# A nanobody interface with a Nocardia recombinase

The target is a resolvase/invertase-type recombinase catalytic domain-containing protein from Nocardia, or possibly one domain of it: MASGELPKGPPRALGYIDRTLPGWPANEQRVIAHAVKLGYSLVRIVFRTAGDIDDPIMRLLDRIGGYNVAAVVVPSVEHLGERLRIVCAACDVEAVEPEVTYARARPTIPSGPDSASRDSQPEVGD

The starting binder is a nanobody (VHH): QVQLVESGGGLAKPGGSLRLSCVATGTISSIDIMGWYRQAPGKDRELVAEITRDGSTNYADSVKGRFTISRDDAKNAVYLQMSDLKSEDTAVYYCNIDDSGYRGGIEYIIEYWGQGTRVTVSS

The predicted pose of the binder on its target:
């Protein structure tokens, strides 16, 4: 996107690393390198530390929304654990190992009037 | 490398007051957000109050007008003044901070949590 006024650069990403999982401290560089490889501007890396109880999912979601990130980059999906589904509702998740893109999920509820026309399964194949 | 030490919990009667304190020690870059969460038995942890470096605050609806959060950056401390306590405020209260710094144009945030301090409100 090369409009002279709008694009400020590549889409933004947020790194998320759970330090209680193996791969510390190398996971930071893996996340940075992966974001660059995929063409993201990595603006923030959040670390969860050992010994803490589960962090509130709301703070992670606020960071995604407040910085308008297109993706969360993680060393592996286990760094998000049960939070993977909720994060995917907000943005893509890019895992380094194994290398996988978890695409942003669509809402499961009808989106207004269009649901009455074609929605429920507009097309076979879902 | 960062340790959070909470204090000030205990037993209170309905209508009473308590003041929670949390002091962060260790290798700290710059504290961005400080806050208090609570967890009652059998319930999910919930935000009680948070305060940003700029002094902006956010409170759970259930505590607005009764609780006040404040911070002292010289001491790396966050406080929760709890007034007009109710039995529904009974919970373990957890201090939380985000230690942030910049390197290479990237903001690094390390989330730290305290071990919790118990508040019990009973008649």
């Amino acid at each position: 996107m090369a409009s002279g006024e709008l694009p400020k650069g590549p889409p933004r990403a947020l790194g998320y690393i759970d330090r209680t999982l193996p791969g510390w401290p190398a996971n930071e560089q893996r996340v940075i390198a992966h974001a660059v490889k995929l063409g993201y501007s990595l603006v923030r890396i959040v670390f969860r530390t050992a010994g803490d109880i589960d962090d509130p999912i709301m703070r992670l979601l606020d960071r995604i929304g407040g910085y308008n990130v297109a993706a969360v980059v993680v060393p592996s999906v286990e760094h998000l654990g049960e939070r993977l589904r909720i994060v995917c509702a907000a943005c893509d998740v890019e895992a380094v190992e194994p290398e996988v893109t978890y695409a942003r999920a669509r809402p499961t509820i009808p989106s207004g009037p269009d649901s009455a026309s074609r929605d429920s399964q507009p097309e076979v194949g879902d | 490398q960062v340790q959070l030490v909470e204090s000030g919990g205990g037993l209170a009667k309905p209508g009473g007051s308590l003041r929670l304190s949390c002091v962060a020690t260790g290798t700290i870059s710059s504290i961005d957000i400080m806050g208090w969460y609570r967890q009652a038995p059998g319930k999910d942890r919930e935000l009680v109050a948070e305060i940003t470096r700029d002094g902006s605050t956010n409170y759970a609806d259930s505590v607005k007008g009764r609780f006040t959060i404040s911070r002292d950056d010289a001491k790396n401390a966050v406080y929760l003044q709890m007034s007009d306590l109710k039995s529904e405020d009974t919970a373990v209260y957890y201090c939380n901070i985000d230690d942030s710094g910049y390197r290479g144009g990237i903001e690094y945030i390390i989330e730290y949590w305290g071990q919790g301090t118990r508040v019990t409100v009973s008649s």

The site combines a target strand, around Arg44 to Phe47, with a helix carrying Arg59 and Arg63. In the starting complex, binder CDR3 residues 107 to 111 pair with the strand through backbone hydrogen bonds, while acidic binder side chains meet the helix arginines. Numbering is sequential along each chain and follows no antibody convention. All structures and binding effects are computed, and none has been checked by experiment.

Each round modifies the best design so far, called the reference, and is compared with it.

## CDR3 and its surroundings

Round 1 introduces S100V in CDR3, which is predicted to stabilize the complex. Neither serine nor the more hydrophobic valine holds a steady contact with the target. Binder Ile109 newly rests against target Arg63, so the benefit may be indirect. The variant becomes the reference.

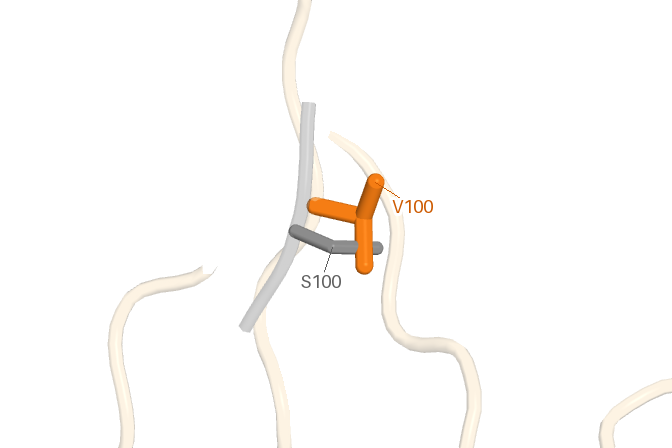
S100V is shown with the old side chain gray and the new one orange; target residues, blue in close-ups, are too distant to appear here. The close-ups each come from a single predicted structure, whose polar contacts are dashed; the discussion ignores those that don't recur across predictions.

Round 2 combines I106V and Y108R in CDR3, for a predicted loss. Binder Ile106 lies against target Ile32, Arg44 and Ile45, and the shorter valine no longer reaches Ile32. Arg108 keeps the tyrosine's contact with target Phe47 and forms a salt bridge with target Glu28, while binder Ile109 picks up target Tyr67. Lost hydrophobic packing may outweigh these additions, but the two substitutions cannot be separated. Neither is kept.

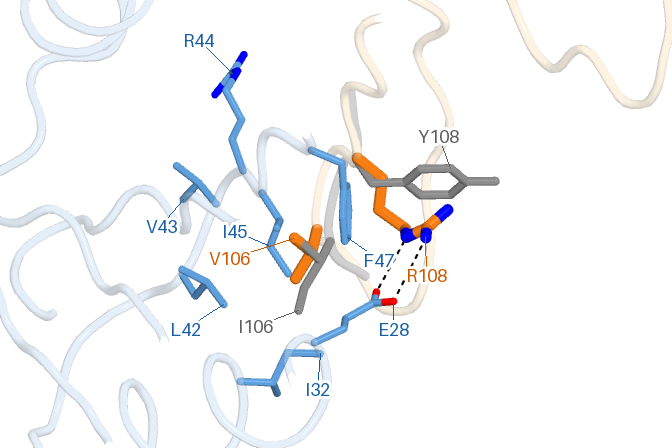
I106V and Y108R are shown among target residues including Glu28, Ile32, Ile45 and Phe47.

In round 3, N96F at the base of CDR3 gives a predicted gain. The asparagine's hydrogen bond to target Arg59 gives way to packing by the phenyl ring, a type of surface well suited to arginine's flat, charged group. Binder Tyr37 and Trp113 also come to lie against this arginine, and binder Glu111 adds a salt bridge to it. Fuller enclosure of the arginine plausibly explains the gain, and Phe96 is carried forward.

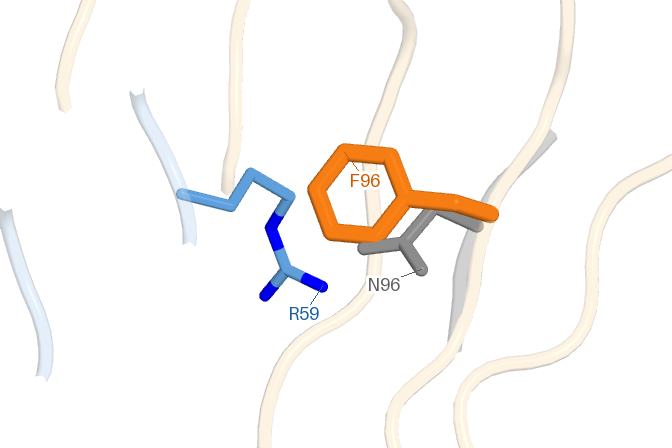
N96F is shown beside target Arg59.

Round 4 tests I106L, which is predicted to destabilize the complex. Leucine retains target Ile32 and Ile45 but exchanges Arg44 for Leu42. Two hydrogen bonds disappear, one between the backbones of binder Glu107 and target Val43, the other between binder Gln39 and target Asp54. Moving the side-chain branch may disturb this end of the strand pairing. Ile106 stays.

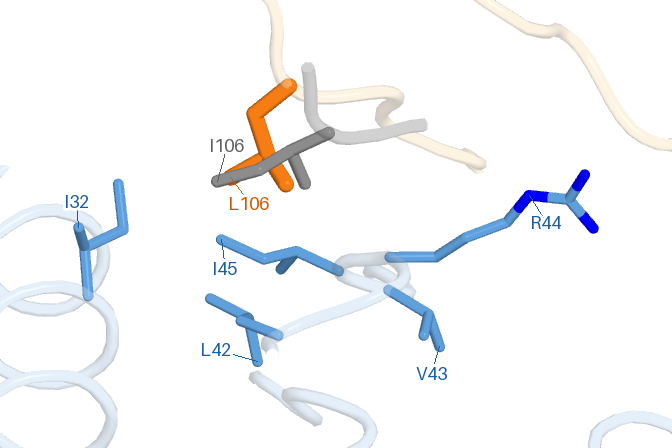
I106L is shown with target Ile32, Leu42, Val43, Arg44 and Ile45.

Round 5 pairs I33S in CDR1 with I110S in CDR3, and the result is a predicted gain. Binder Ile33 has no steady target contact, whereas Ser33 grazes target Arg59. Ser110 trades the isoleucine's packing against target Phe47 for glancing contacts with target Arg19, Phe47 and Thr49.

Elsewhere, binder Tyr37 leaves target Pro56 and hydrogen-bonds to target Asp62, binder Glu111 shifts its packing from target Val46 to Arg59, and binder Gln39 loses its bond to target Asp54. The smaller side chains may let the binder settle differently against the helix, although neither can be credited alone. Both enter the reference.

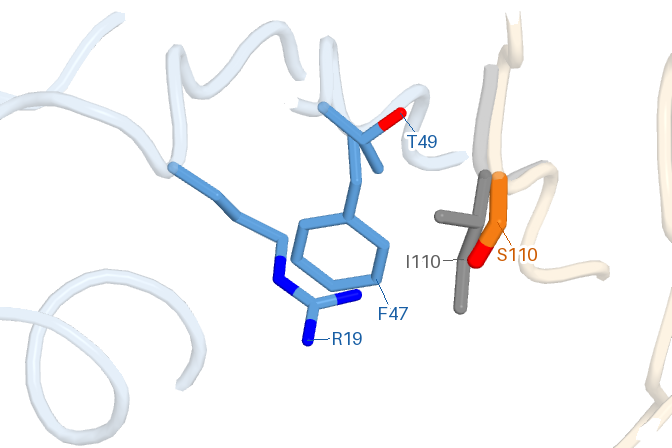
I110S is shown with target Arg19, Phe47 and Thr49.

## The paired strand and its flanks

In round 6, Y112H at the end of CDR3 leaves predicted stability essentially unchanged. Histidine, like tyrosine, sits against target Thr49 and also adds a hydrogen bond to it, while binder Glu111 regains target Val46. Either flat ring appears adequate here, and the extra contacts bring no clear advantage. The reference keeps Tyr112.

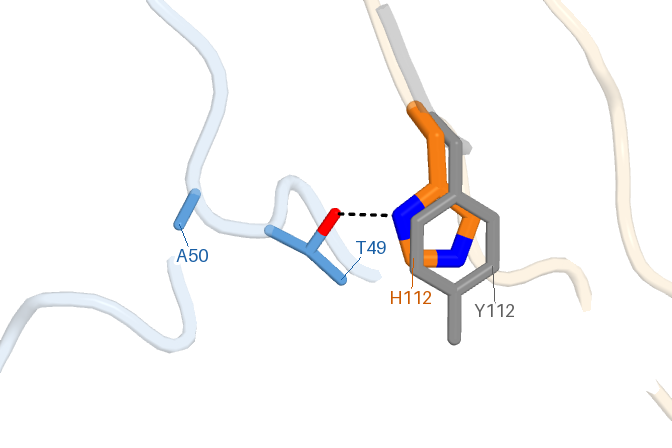
Y112H is shown next to target Thr49 and Ala50.

Round 7 makes E107A and I109L together, with a large predicted loss. In the reference, binder Glu107 pairs with the backbone of target Val43 and Ile45 and forms a salt bridge with target Arg44. Binder Ile109 pairs with target Ile45 and Phe47 and packs against target Val46 and Arg63. The variant cannot be placed reliably on the target, so its contacts are unknown. Alanine cannot supply the salt bridge, but either substitution could be responsible, and both are dropped.

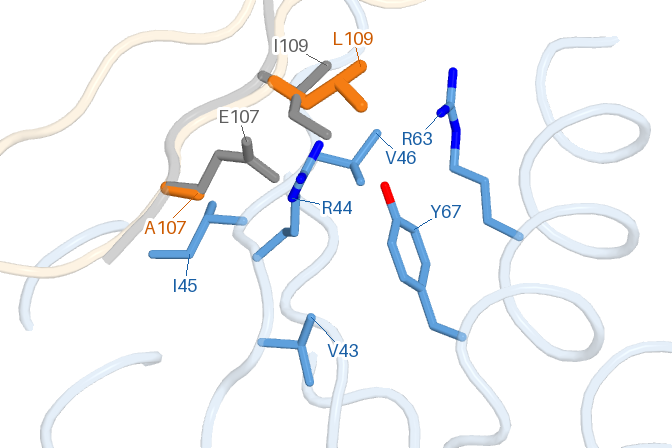
E107A and I109L are shown with target Val43 to Val46, Arg63 and Tyr67.

Y112L, in round 8, is predicted to destabilize the complex. Leucine only brushes target Thr49, where tyrosine packs against it, and renewed contact between binder Glu111 and target Val46 does not compensate. Together with the neutral histidine result, this suggests that a flat ring fits better than a branched aliphatic group. The reference is unchanged.

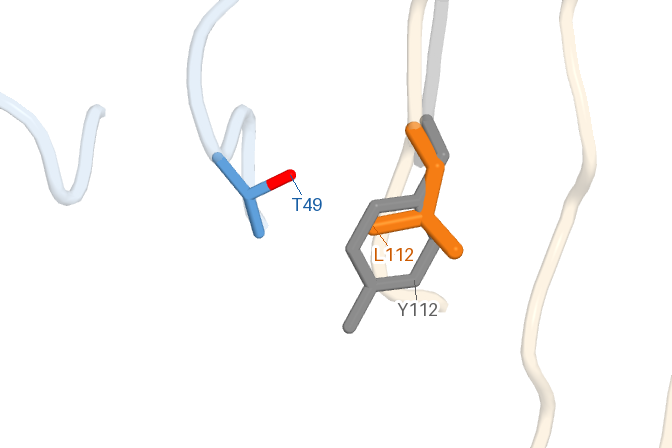
Y112L is shown beside target Thr49.

Round 9 combines G105Y and Y112R in CDR3, which are predicted to destabilize the complex strongly. In the reference, binder Gly105 lightly touches target Val43, and Tyr112 rests on target Thr49. No dependable binding arrangement emerges for the variant. The loop may need glycine's small size or flexibility, or arginine may be unwelcome on an arginine-rich surface. Neither substitution is retained.

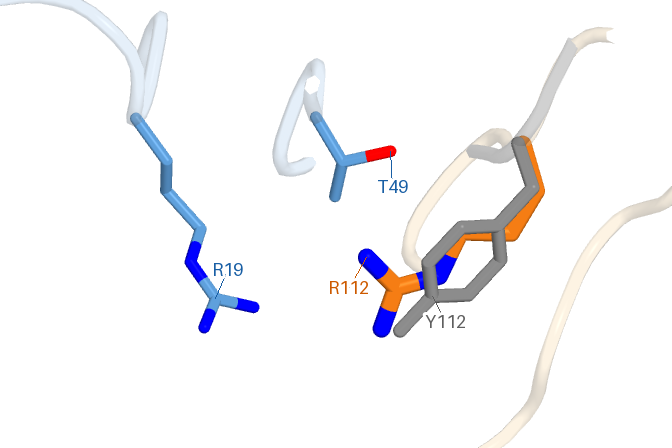
Y112R is shown near target Arg19 and Thr49, with the variant superimposed on the earlier design's pose.

In round 10, the CDR3 substitutions D98E and E107R produce a large predicted loss. Binder Asp98 forms salt bridges with target Arg59 and Arg63 in the reference, as Glu107 does with target Arg44. The variant's position is too uncertain to assign contacts. Charge reversal beside target Arg44 could be repulsive, but lengthening the acid at position 98 could also matter. The pair is discarded.

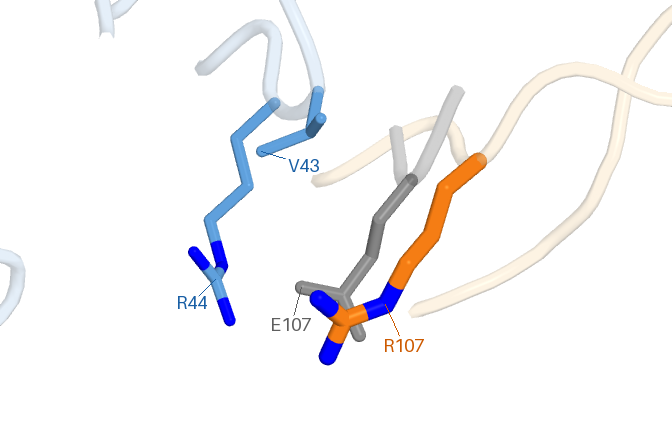
E107R is shown near target Val43 and Arg44, with the variant overlaid on the earlier design's pose.

Round 11 introduces G101T in CDR3, for a predicted gain. Neither residue touches the target consistently, so the contacts do not explain the result. Threonine allows fewer backbone conformations than glycine and might help hold the loop in its bound shape. Thr101 joins the reference.

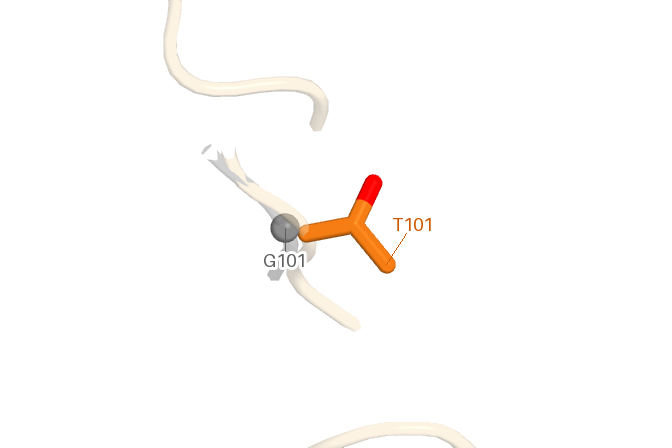
G101T is shown with no target residue near enough to be drawn.

Round 12 tests I109L alone, and it is predicted to destabilize the complex strongly. Leucine preserves the backbone bonds to target Ile45 and Phe47 and the packing against Val46, and adds contacts with target Arg44 and Arg63. Binder Glu111 also gains packing against target Arg63. Nothing in these contacts accounts for the loss, though the β-branched isoleucine may better support an extended strand. This substitution could be enough to explain round 7, leaving the effect of E107A unresolved. Ile109 stays.

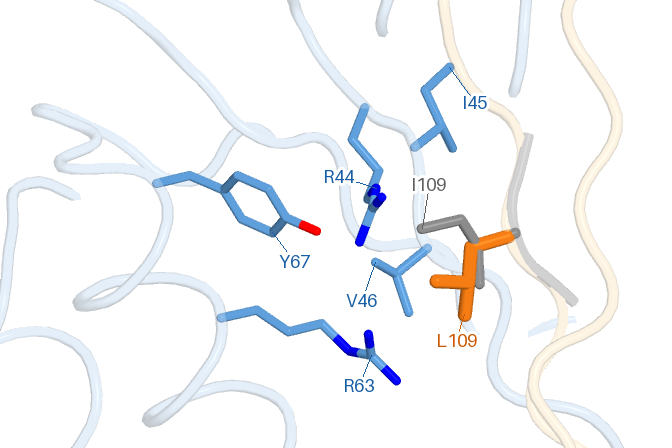
I109L is shown with target Arg44, Ile45, Val46, Arg63 and Tyr67.

## The arginines of the target helix

In round 13, S33K in CDR1 brings a predicted loss. Where serine just reaches target Arg59, lysine places a second positive charge close to it. The salt bridge from binder Glu50 to that arginine disappears, as does the hydrogen bond from binder Tyr37 to target Asp62. Repulsion is a likely cause, and Ser33 is retained.

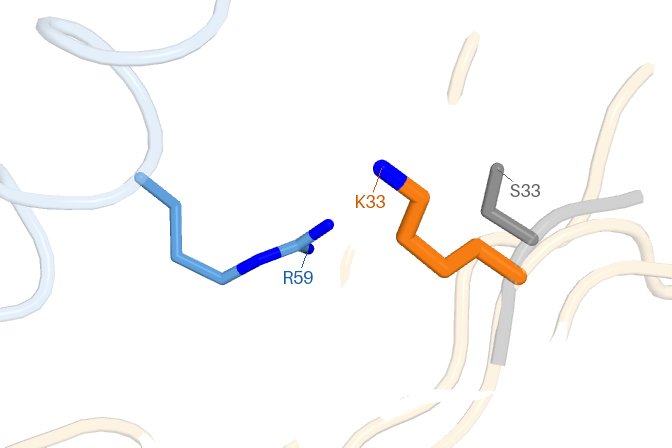
S33K is shown beside target Arg59.

Round 14 makes E50W in CDR2, with a large predicted loss. Glutamate forms a salt bridge with target Arg59, whereas tryptophan finds no lasting target contact. Although an aromatic ring suits this arginine at binder position 96, here it appears to remove a charge partner without supplying any packing. The reference keeps Glu50.

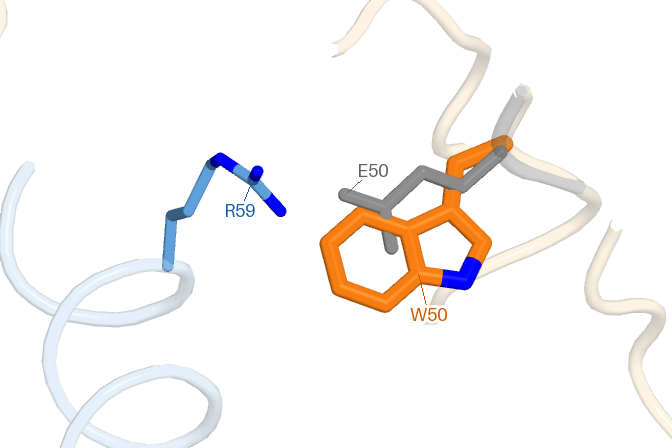
E50W is shown with target Arg59.

D98Y, in round 15, is predicted to destabilize the complex severely. Tyrosine lacks the charge behind the aspartate's salt bridges to target Arg59 and Arg63, and the variant has no trustworthy modeled placement. Lost charge, added bulk or both may be responsible. The substitution is not kept.

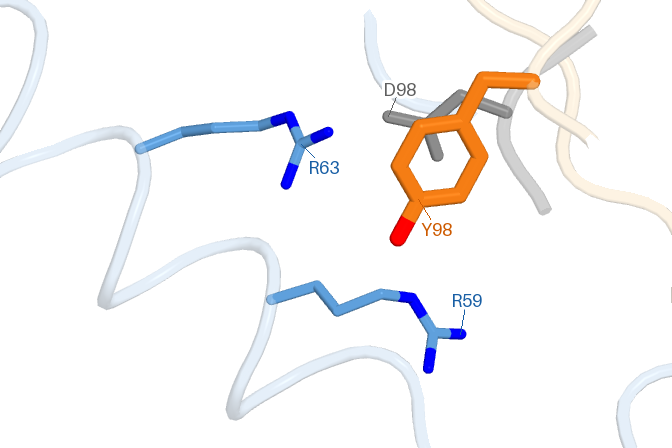
D98Y is shown with target Arg59 and Arg63.

Round 16 tests D98E alone and gives a large predicted loss. Glutamate makes the same salt bridges to target Arg59 and Arg63, so the contacts offer no explanation. Its extra methylene may impose strain or cost more to immobilize. Taken with D98Y, this suggests that the position needs a short side chain, and that negative charge alone is insufficient. D98E could also account for round 10 without any contribution from E107R. Asp98 stays.

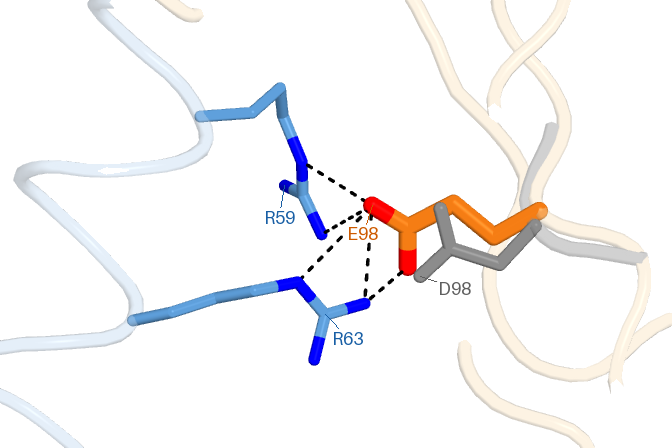
D98E is shown with target Arg59 and Arg63.

## The interface as a whole

The best design is the reference from round 11, which carries I33S, N96F, S100V, G101T and I110S and shows a large predicted gain over the start.

Its sequence is: QVQLVESGGGLAKPGGSLRLSCVATGTISSIDSMGWYRQAPGKDRELVAEITRDGSTNYADSVKGRFTISRDDAKNAVYLQMSDLKSEDTAVYYCFIDDVTYRGGIEYISEYWGQGTRVTVSS

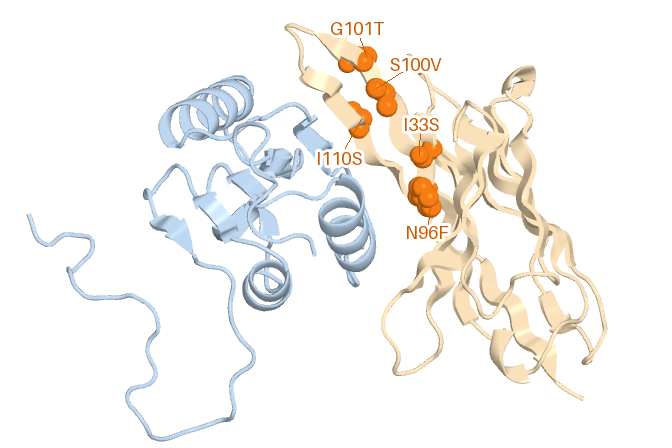
The final complex is shown with the target pale blue, the binder pale orange and the side chains that differ from the start as orange spheres.

The predictions favor a binder that pairs with the target strand through the backbones of Glu107, Ile109 and Glu111. Isoleucine is preferred to leucine at binder position 106 and especially at 109, and position 112 favors a flat ring, tyrosine or histidine, against target Thr49. The best design also keeps binder Glu107 against target Arg44, and binder Tyr108 against target Glu28, Ile45 and Phe47, though neither is tested alone.

At the helix, the predictions favor surrounding target Arg59 with acids and aromatic rings. Binder Glu50, Asp98 and Glu111 supply the charge, the last two also reaching target Arg63, while binder Tyr37, Phe96 and Trp113 supply the packing. At the margins, serines at binder positions 33 and 110 are favored as a pair, as are the β-branched Val100 and Thr101 away from direct contact.

The changes to avoid, on these predictions, are a positive charge beside target Arg59, bulky aromatics in place of the acids at binder positions 50 and 98, and seemingly conservative changes of length or branching at binder Asp98, Ile106 and Ile109.